The target was a C1q domain-containing protein from Pinctada imbricata, possibly a single domain of it: MVAFTGVLTGTITLGDEQVLIYNKVLLNVGNGYNIKSGHFVAPVSGIYSVSVSLMGFQSNSVHLQLVKDGKELVRLWTAIGSHRLGAQTIAVQLRKNEAVWVRRRKETGGKIYGGEPFNTFSVVLVASGVYQ

The starting design was an 89-residue minibinder: SEKEAMIIAILAILAGLLASGGFIFTDNDEPIPFEDMPKSFKVAVYKGQIKKFKWLLKQTSKKEKDLRKFIKSNLKSAKKKLKAAKKEN

Computed backbone of the complex, before any changes:
């Protein structure tokens, strides 16, 4: 079984294109998440379900990108005004050693509210193998 | 608790793939609707979901009756969808 869940503890401010590192690892079966890089690296080829949630700090809008090897898959966005929650869940085929991570999109606000565990990154292998 | 939050997060991920209108990012440039994927792909996904829902039940305290009921409901749905997918042309 391959499964990762990480949480961001504490409020942080990301720079342009900075990788969001989820510093509290609740689960890392299969050891796919590298806390130093913030990348989840697929230990086996398969279909992975990926979920990201974001709570932007009230004083700014925040845009994050979920990327596969640097190519954007989806975005998350939260509006200014209050601490707002945005979330995305996708499925993605990853070959062994391909990676997914979350980064801040440049030219947006970068302050993320981390007073509570609203900022999560989860990756679960659903089916192993290569599918066409 | 943190364990319960983790179980709920994994459950949301797995249940999301069962929802209609889901998309799969493959090696192709554009995502593909799950319902348009080949039979073998759908069968593999549903089998994998069944394994993960069974694993989640093992991780969930018997005192969490509502959470266990929800996991069992999703397990039943995944088994039904697997049976239907095996009958596709």
């Amino acid at each position: 079984m391959v499964a990762f869940t990480g949480v961001l503890t504490g409020t942080i401010t990301l720079g342009d294109e900075q990788v969001l590192i989820y510093n509290k690892v609740l689960l890392n079966v299969g050891n796919g998440y590298n806390i130093k890089s913030g990348h989840f690296v697929a230990p086996v080829s398969g279909i992975y379900s990926v979920s990201v949630s974001l709570m932007g700090f009230q004083s700014n809008s925040v845009h994050l990108q979920l990327v596969k090897d640097g190519k954007e898959l989806v975005r998350l966005w939260t509006a200014i005004g209050s601490h707002r929650l945005g979330a995305q869940t996708i499925a993605v085929q990853l070959r062994k050693n391909e990676a997914v991570w979350v980064r801040r999109r440049k030219e947006t606000g970068g302050k993320i509210y981390g007073g509570e565990p609203f900022n999560t990154f989860s990756v679960v292998l659903v089916a192993s193998g290569v599918y066409q | 608790s943190e364990k319960e939050a983790m179980i709920i997060a994994i459950l949301a991920i797995l249940a999301g793939l069962l929802a209609s209108g889901g998309f799969i990012f493959t090696d192709n440039d554009e995502p593909i609707p799950f319902e348009d994927m080949p039979k073998s792909f759908k069968v593999a996904v549903y089998k994998g979901q069944i394994k993960k829902f069974k694993w989640l039940l093992k991780q969930t305290s018997k005192k969490e009756k509502d959470l266990r009921k929800f996991i069992k409901s999703n397990l039943k749905s995944a088994k039904k969808k697997l049976k239907a997918a095996k009958k596709e042309n």

The site lay mostly on the target's β-strands. The binder's first helix rested against target Leu26, Leu27, Ser49 and Val124, while its second helix covered target Met1, Ile47, Val126 and Tyr131. A binder strand between the helices formed backbone hydrogen bonds with target Ala91 and Gln93. All structures and binding outcomes described here were computed, not measured. Each variant made replacements in the incumbent, the best binder up to that point, and was compared with it.

The first variant combined A12Q, at a first-helix alanine with no steady contact, and F23K, at a strand phenylalanine that grazed target Ala91. Predicted binding was essentially unchanged, so the starting design stayed. Neither new side chain engaged the target any further, which probably explained the tolerance.

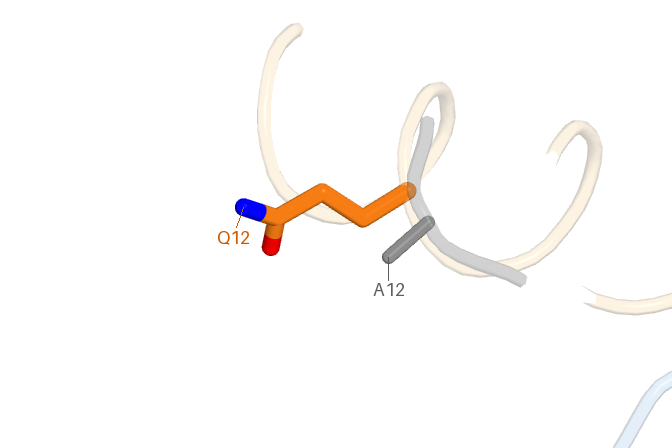
A12Q is shown with the old side chain gray and the new one orange; target residues, blue in close-ups, are too distant to appear here. These views use one predicted model apiece and draw its polar contacts as dashes; the text follows the consensus of the predictions, so the two can differ.

Next came A9L and F41H. Binder Ala9 had brushed target Ser122, and Phe41 had rested against target Ile47 and Tyr131. The calculation strongly disfavored the pair and found no reliable binding pose. Leucine may have crowded the first helix, or the more polar histidine may have weakened a hydrophobic contact.

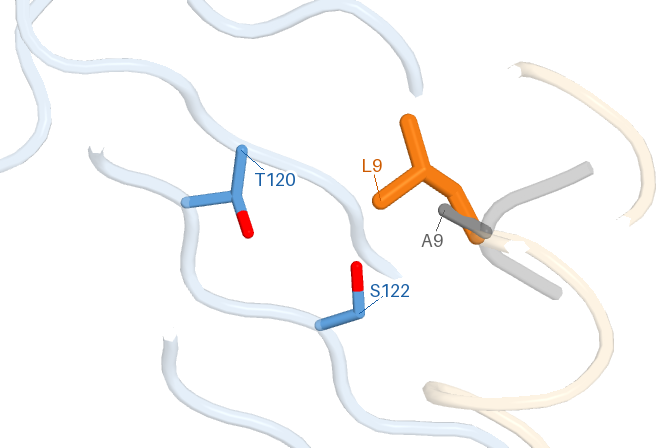
A9L is overlaid on the incumbent's pose, beside target Thr120 and Ser122.

F23Y and Q49A altered residues that only skimmed target Ala91 and Val126, respectively. This variant performed about as well as the incumbent in silico and was not kept. Both contacts remained marginal, suggesting that neither side chain contributed much.

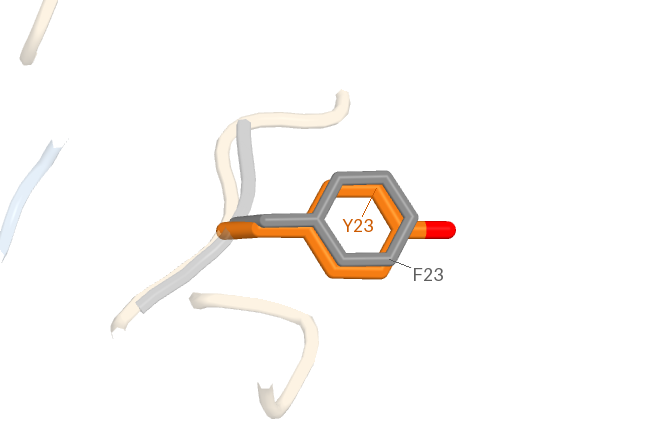
F23Y is shown with no target residue near enough to draw.

S20A changed a loop serine without a steady partner, and I24V shortened a strand residue lying lightly against target Ala91. Predicted binding was improved, and this variant became the incumbent. Val24 now packed against that alanine, while binder Ala9 gained target Thr5, and Ile10 gained target Met1 and Ala3. Valine suits β-strands and may have fitted more snugly, although neither replacement was tested alone.

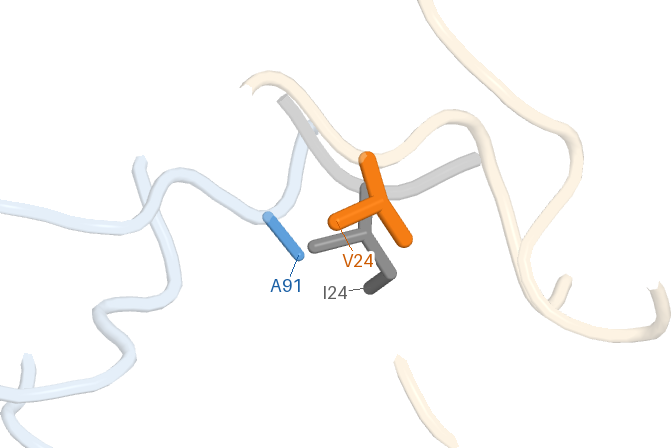
I24V is shown next to target Ala91.

A44R replaced a second-helix alanine that contacted target Tyr131. The calculation showed no clear preference, and the incumbent stood. The arginine hydrogen-bonded to the backbone of target Ser128, Gly129 and Val130, but binder Val45 left target Ile47, and Lys52 lost its bond to the backbone of target Leu125. Gains and losses plausibly cancelled.

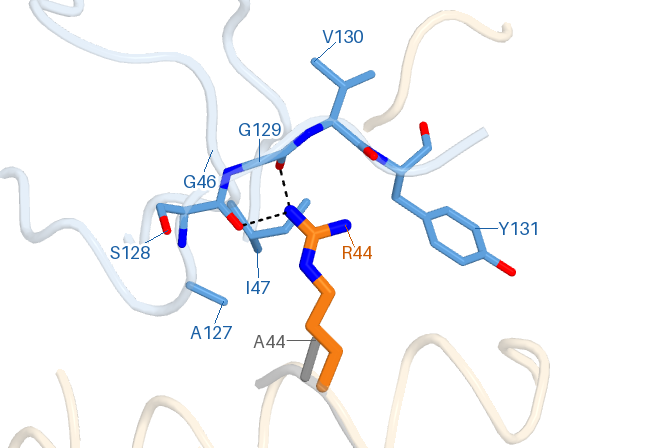
A44R is shown with target Ile47 and the stretch from Ala127 to Tyr131.

V45Q put a polar amide where valine had packed against target Ile47. It was predicted to diminish binding. Glutamine made only glancing contact with target Ile47, Ala91 and Val126, a nonpolar patch that probably offered its amide little compensation for leaving water.

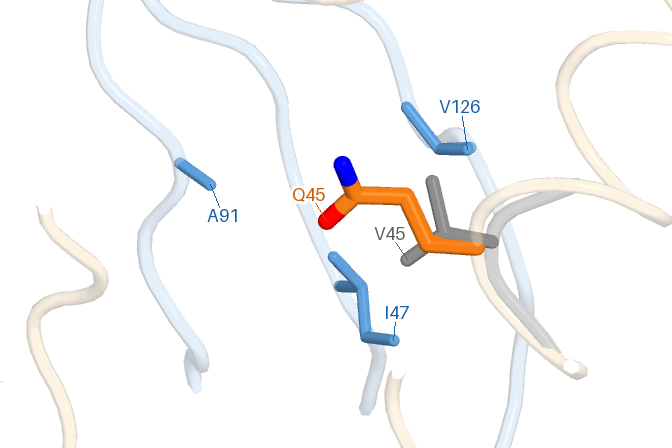
V45Q is shown among target Ile47, Ala91 and Val126.

A44R was then paired with K52T. Binder Ala44 had touched target Tyr131, while Lys52 had contacted target Met1 and bonded to the backbone of target Leu125. The pair outperformed the incumbent in silico and was carried forward. In a shifted pose, Arg44 bonded to the backbone of target Ser128 and Gly129, and Thr52 retained target Met1. Binder Ile8, Gly16 and Ala19 reached target Leu26, Ser49 and Thr89, respectively, as binder Met6 and Ile10 gave up contacts. Since A44R alone had been neutral, the shorter residue at 52 apparently mattered, perhaps by letting the binder resettle.

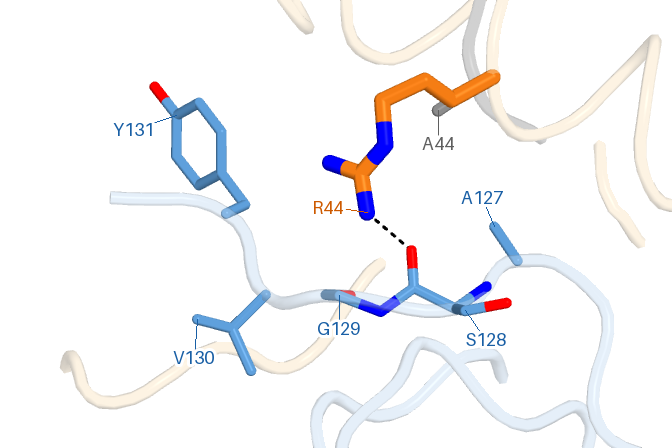
A44R is shown alongside target Ala127 through Tyr131.

G48L and W55M both lay in the second helix, where Gly48 had grazed target Val126 and Trp55 had covered target Met1, Ala3 and Val29. Predicted binding was sharply reduced, with no dependable pose. Leucine may have found too little room, or methionine may have failed to replace the broad aromatic ring.

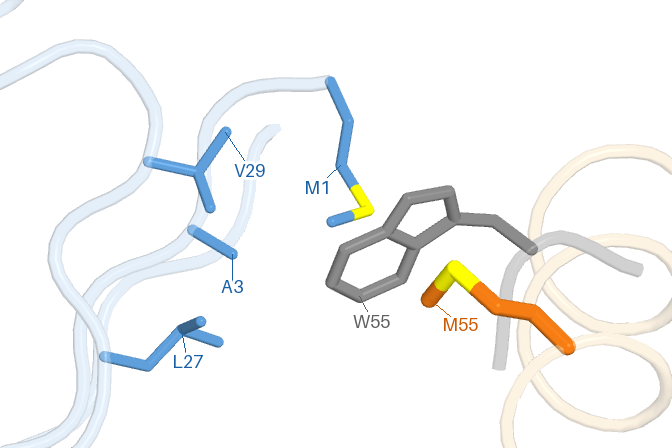
W55M is shown with target Met1, Ala3, Leu27 and Val29.

Another variant joined V24P, at the valine against target Ala91, with R44K, at the arginine bonded to target Ser128 and Gly129. It underperformed badly in silico and could not be placed with confidence. Proline lacks a backbone NH and can distort a strand, while lysine offers fewer hydrogen bonds than arginine. Either could have been responsible.

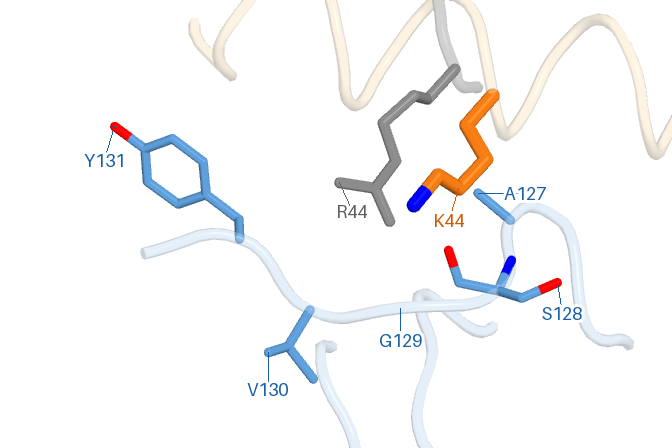
R44K is superimposed on the incumbent's pose, near target Ala127 through Tyr131.

M37H and R44L replaced a loop methionine touching target Tyr131 and the same backbone-binding arginine. The calculation heavily disfavored them. His37 had no steady contact, Leu44 scarcely reached target Ala127, and the pose moved, rearranging the first helix's contacts. The binder had probably lost its hold on the target's C-terminal segment.

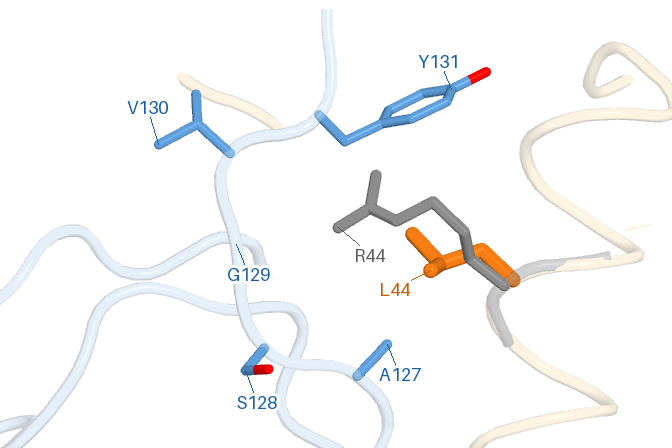
R44L is shown beside target Ala127 through Tyr131.

F25V and F41L removed two aromatic rings. Binder Phe25 had nestled among target Leu73, Val74, Ile90 and Val92, and Phe41 against target Ile47 and Tyr131. Predicted binding was reduced. Val25 preserved the strand's hydrogen bonds but packed only against target Val92, and Leu41 kept only target Tyr131. The smaller side chains likely buried less hydrophobic surface.

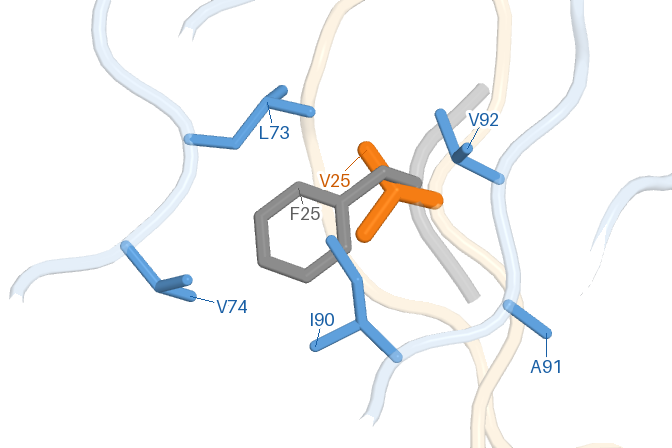
F25V is shown with target Leu73, Val74, Ile90, Ala91 and Val92.

F25L alone changed the ring in that same hydrophobic cluster. It was predicted to diminish binding greatly. Leucine kept the strand pairing but lost target Val74, and binder Ile8, Gly16 and Ala19 lost their partners. Both variants at this position pointed to a preference for phenylalanine's size and shape, though the contacts did not clearly explain why this one fared worse.

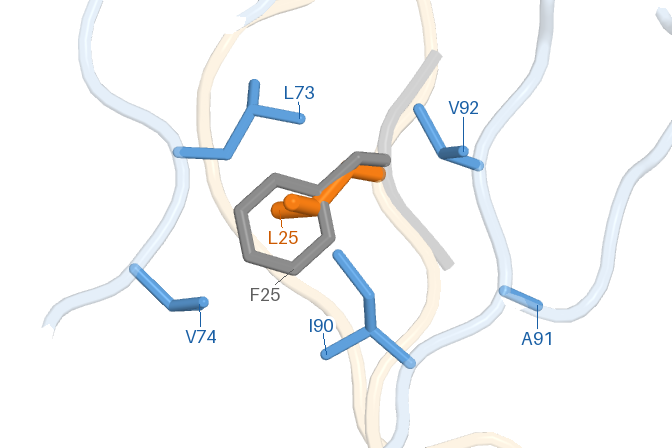
F25L is shown facing target Leu73, Val74 and Ile90 through Val92.

F23W and G48K enlarged a strand residue whose backbone paired with target Ala91 and the glycine near target Val126. The variant fell far below the incumbent in silico. Trp23 kept the pairing, and Lys48 contacted target Leu125, Val126 and Ala127, but Arg44 lost its bond to target Gly129, and Ala9 left target Thr5. As with G48L, crowding was plausible but was not isolated.

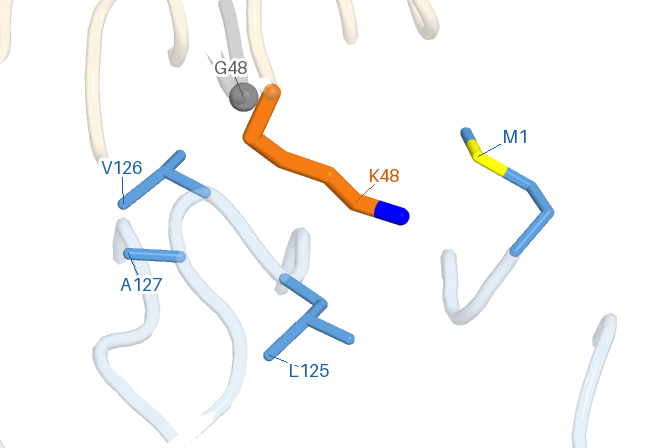
G48K is shown with target Met1, Leu125, Val126 and Ala127.

D29W and M37W placed tryptophans at loop positions, where Asp29 had formed a salt bridge with target Lys71 and Met37 had touched target Tyr131. Predicted binding was much reduced. Trp29 lay against target Lys68, Lys71 and Leu73, and Trp37 against target Ile47 and Tyr131, but the pose shifted. The added packing apparently could not repay the lost salt bridge and displaced first-helix contacts.

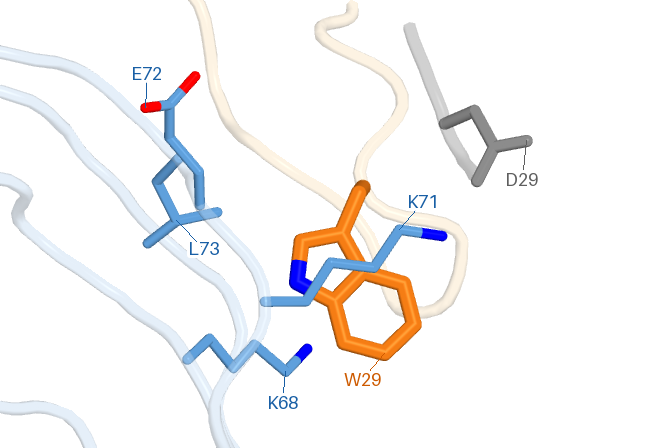
D29W is shown near target Lys68, Lys71, Glu72 and Leu73.

A15K lengthened a first-helix residue that brushed target Ser51 and Thr89. Predicted binding stayed about level, and the incumbent remained. Lysine merely skimmed those residues and target Ala87, probably leaving its charge in water.

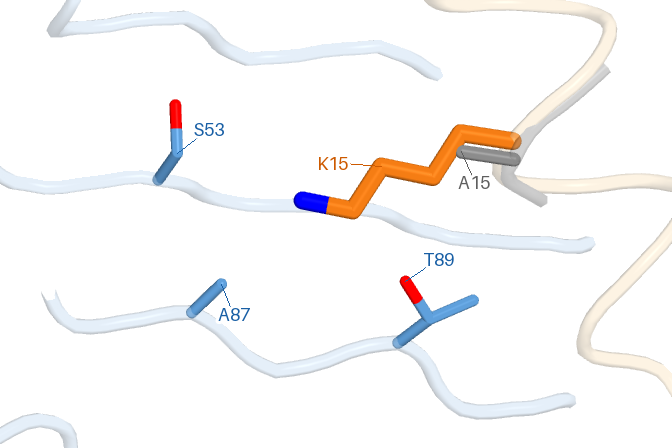
A15K is shown with target Ser53, Ala87 and Thr89.

R44L by itself replaced the arginine bonded to the backbone of target Ser128 and Gly129. It was disfavored by the calculation. Leucine packed against target Ala127, but the pose shifted and binder Ile8, Gly16 and Ala19 lost their contacts. Arginine's hydrogen bonds, which a leucine side chain cannot make, therefore seemed to help hold this pose.

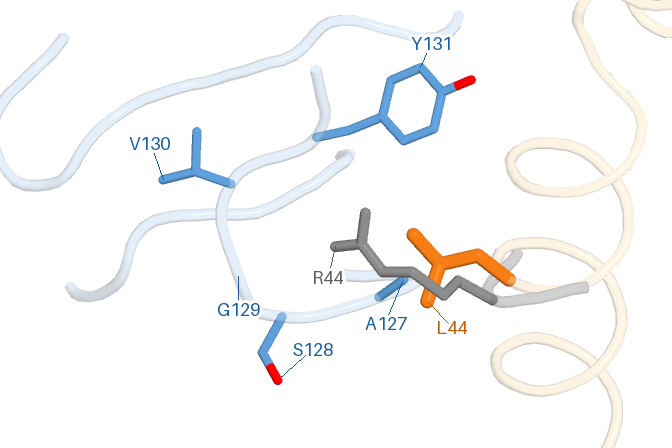
R44L is shown against target Ala127, Ser128, Gly129, Val130 and Tyr131.

G16A added a methyl group to a first-helix glycine whose backbone bonded to target Ser49. The replacement was predicted to boost binding and joined the incumbent. Ala16 packed against that serine instead, and binder Ile13 gained target Leu27. The methyl probably filled a small gap, and alanine also stabilizes helices better than glycine does.

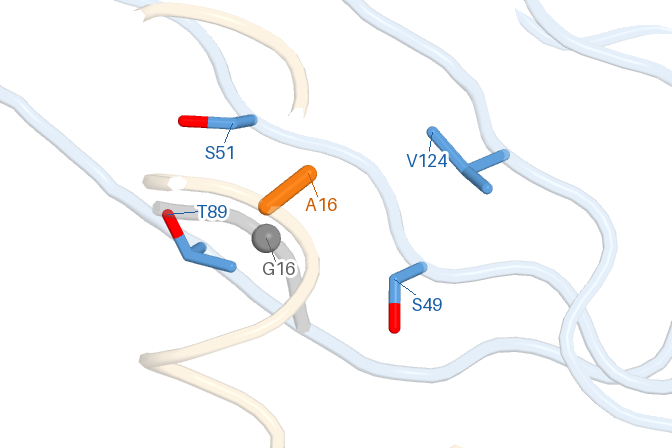
G16A is shown among target Ser49, Ser51, Thr89 and Val124.

A5D and F23K changed a first-helix alanine grazing target Leu26 and the strand residue paired with target Ala91. The calculation favored this variant, making it the incumbent. Asp5 formed a salt bridge with target Lys24 and packed against target Leu26, while Lys23 maintained the backbone pairing. The new charge pair was the likelier cause, since F23K had appeared in a neutral variant earlier, but A5D was never tested alone.

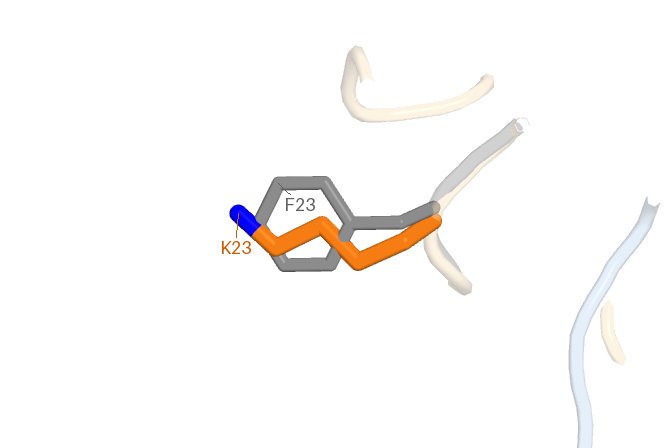
F23K is shown without target residues, as none lies close enough.

R44L was also combined with T52A, altering the arginine bonded to target Ser128 and Gly129 and the threonine against target Met1. The pair underperformed by a wide margin in silico. Leu44 packed against target Ala127 and Tyr131, Ala52 hardly reached target Met1, and binder Ile8, Ala16 and Met37 each lost a contact. The missing arginine bonds probably hurt again, perhaps compounded by thinner packing at 52.

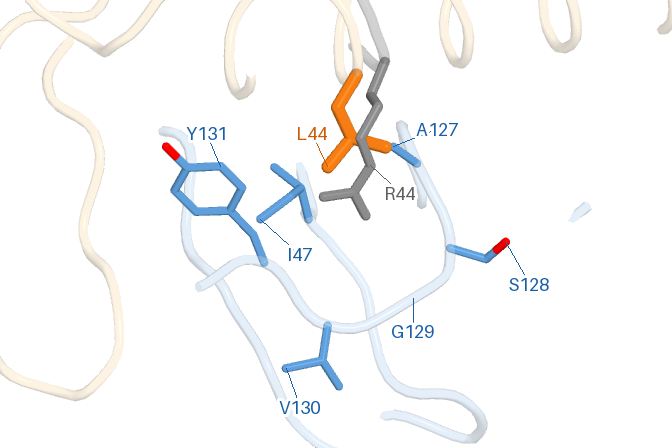
R44L is shown with target Ile47 and Ala127 through Tyr131.

The best design overall carried A5D, G16A, S20A, F23K, I24V, A44R and K52T. It far outperformed the starting design in silico, and its interface was predicted with confidence.

Its sequence was: SEKEDMIIAILAILAALLAAGGKVFTDNDEPIPFEDMPKSFKVRVYKGQIKTFKWLLKQTSKKEKDLRKFIKSNLKSAKKKLKAAKKEN

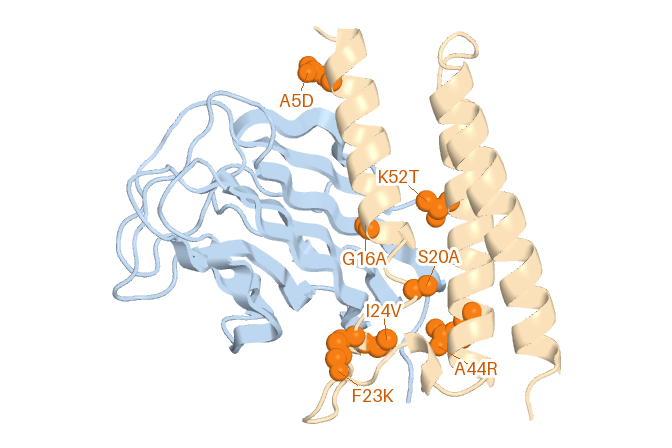
The final complex is shown with the target pale blue, the binder pale orange and the side chains that differ from the start as orange spheres.

For this target, the predictions favored a binder strand paired with target Ala91 and Gln93, carrying valine at 24 and phenylalanine at 25 to cover target Leu73, Val74, Ile90 and Val92. Position 23 bonded through its backbone and accepted lysine. On the first helix, they favored alanine at 16 against target Ser49 and, probably, an acid at 5 opposite target Lys24. On the second, they favored arginine at 44 for the target's C-terminal backbone, together with threonine at 52 and a nonpolar residue at 45. Binder Phe41 and Trp55 supplied aromatic packing, though neither was changed alone.

The predictions argued against smaller aliphatic residues at 25, leucine at 44 and glutamine at 45. Less certainly, because the evidence came from paired replacements, they also disfavored bulk at 9 and 48, proline in the strand, and tryptophans at loop positions 29 and 37.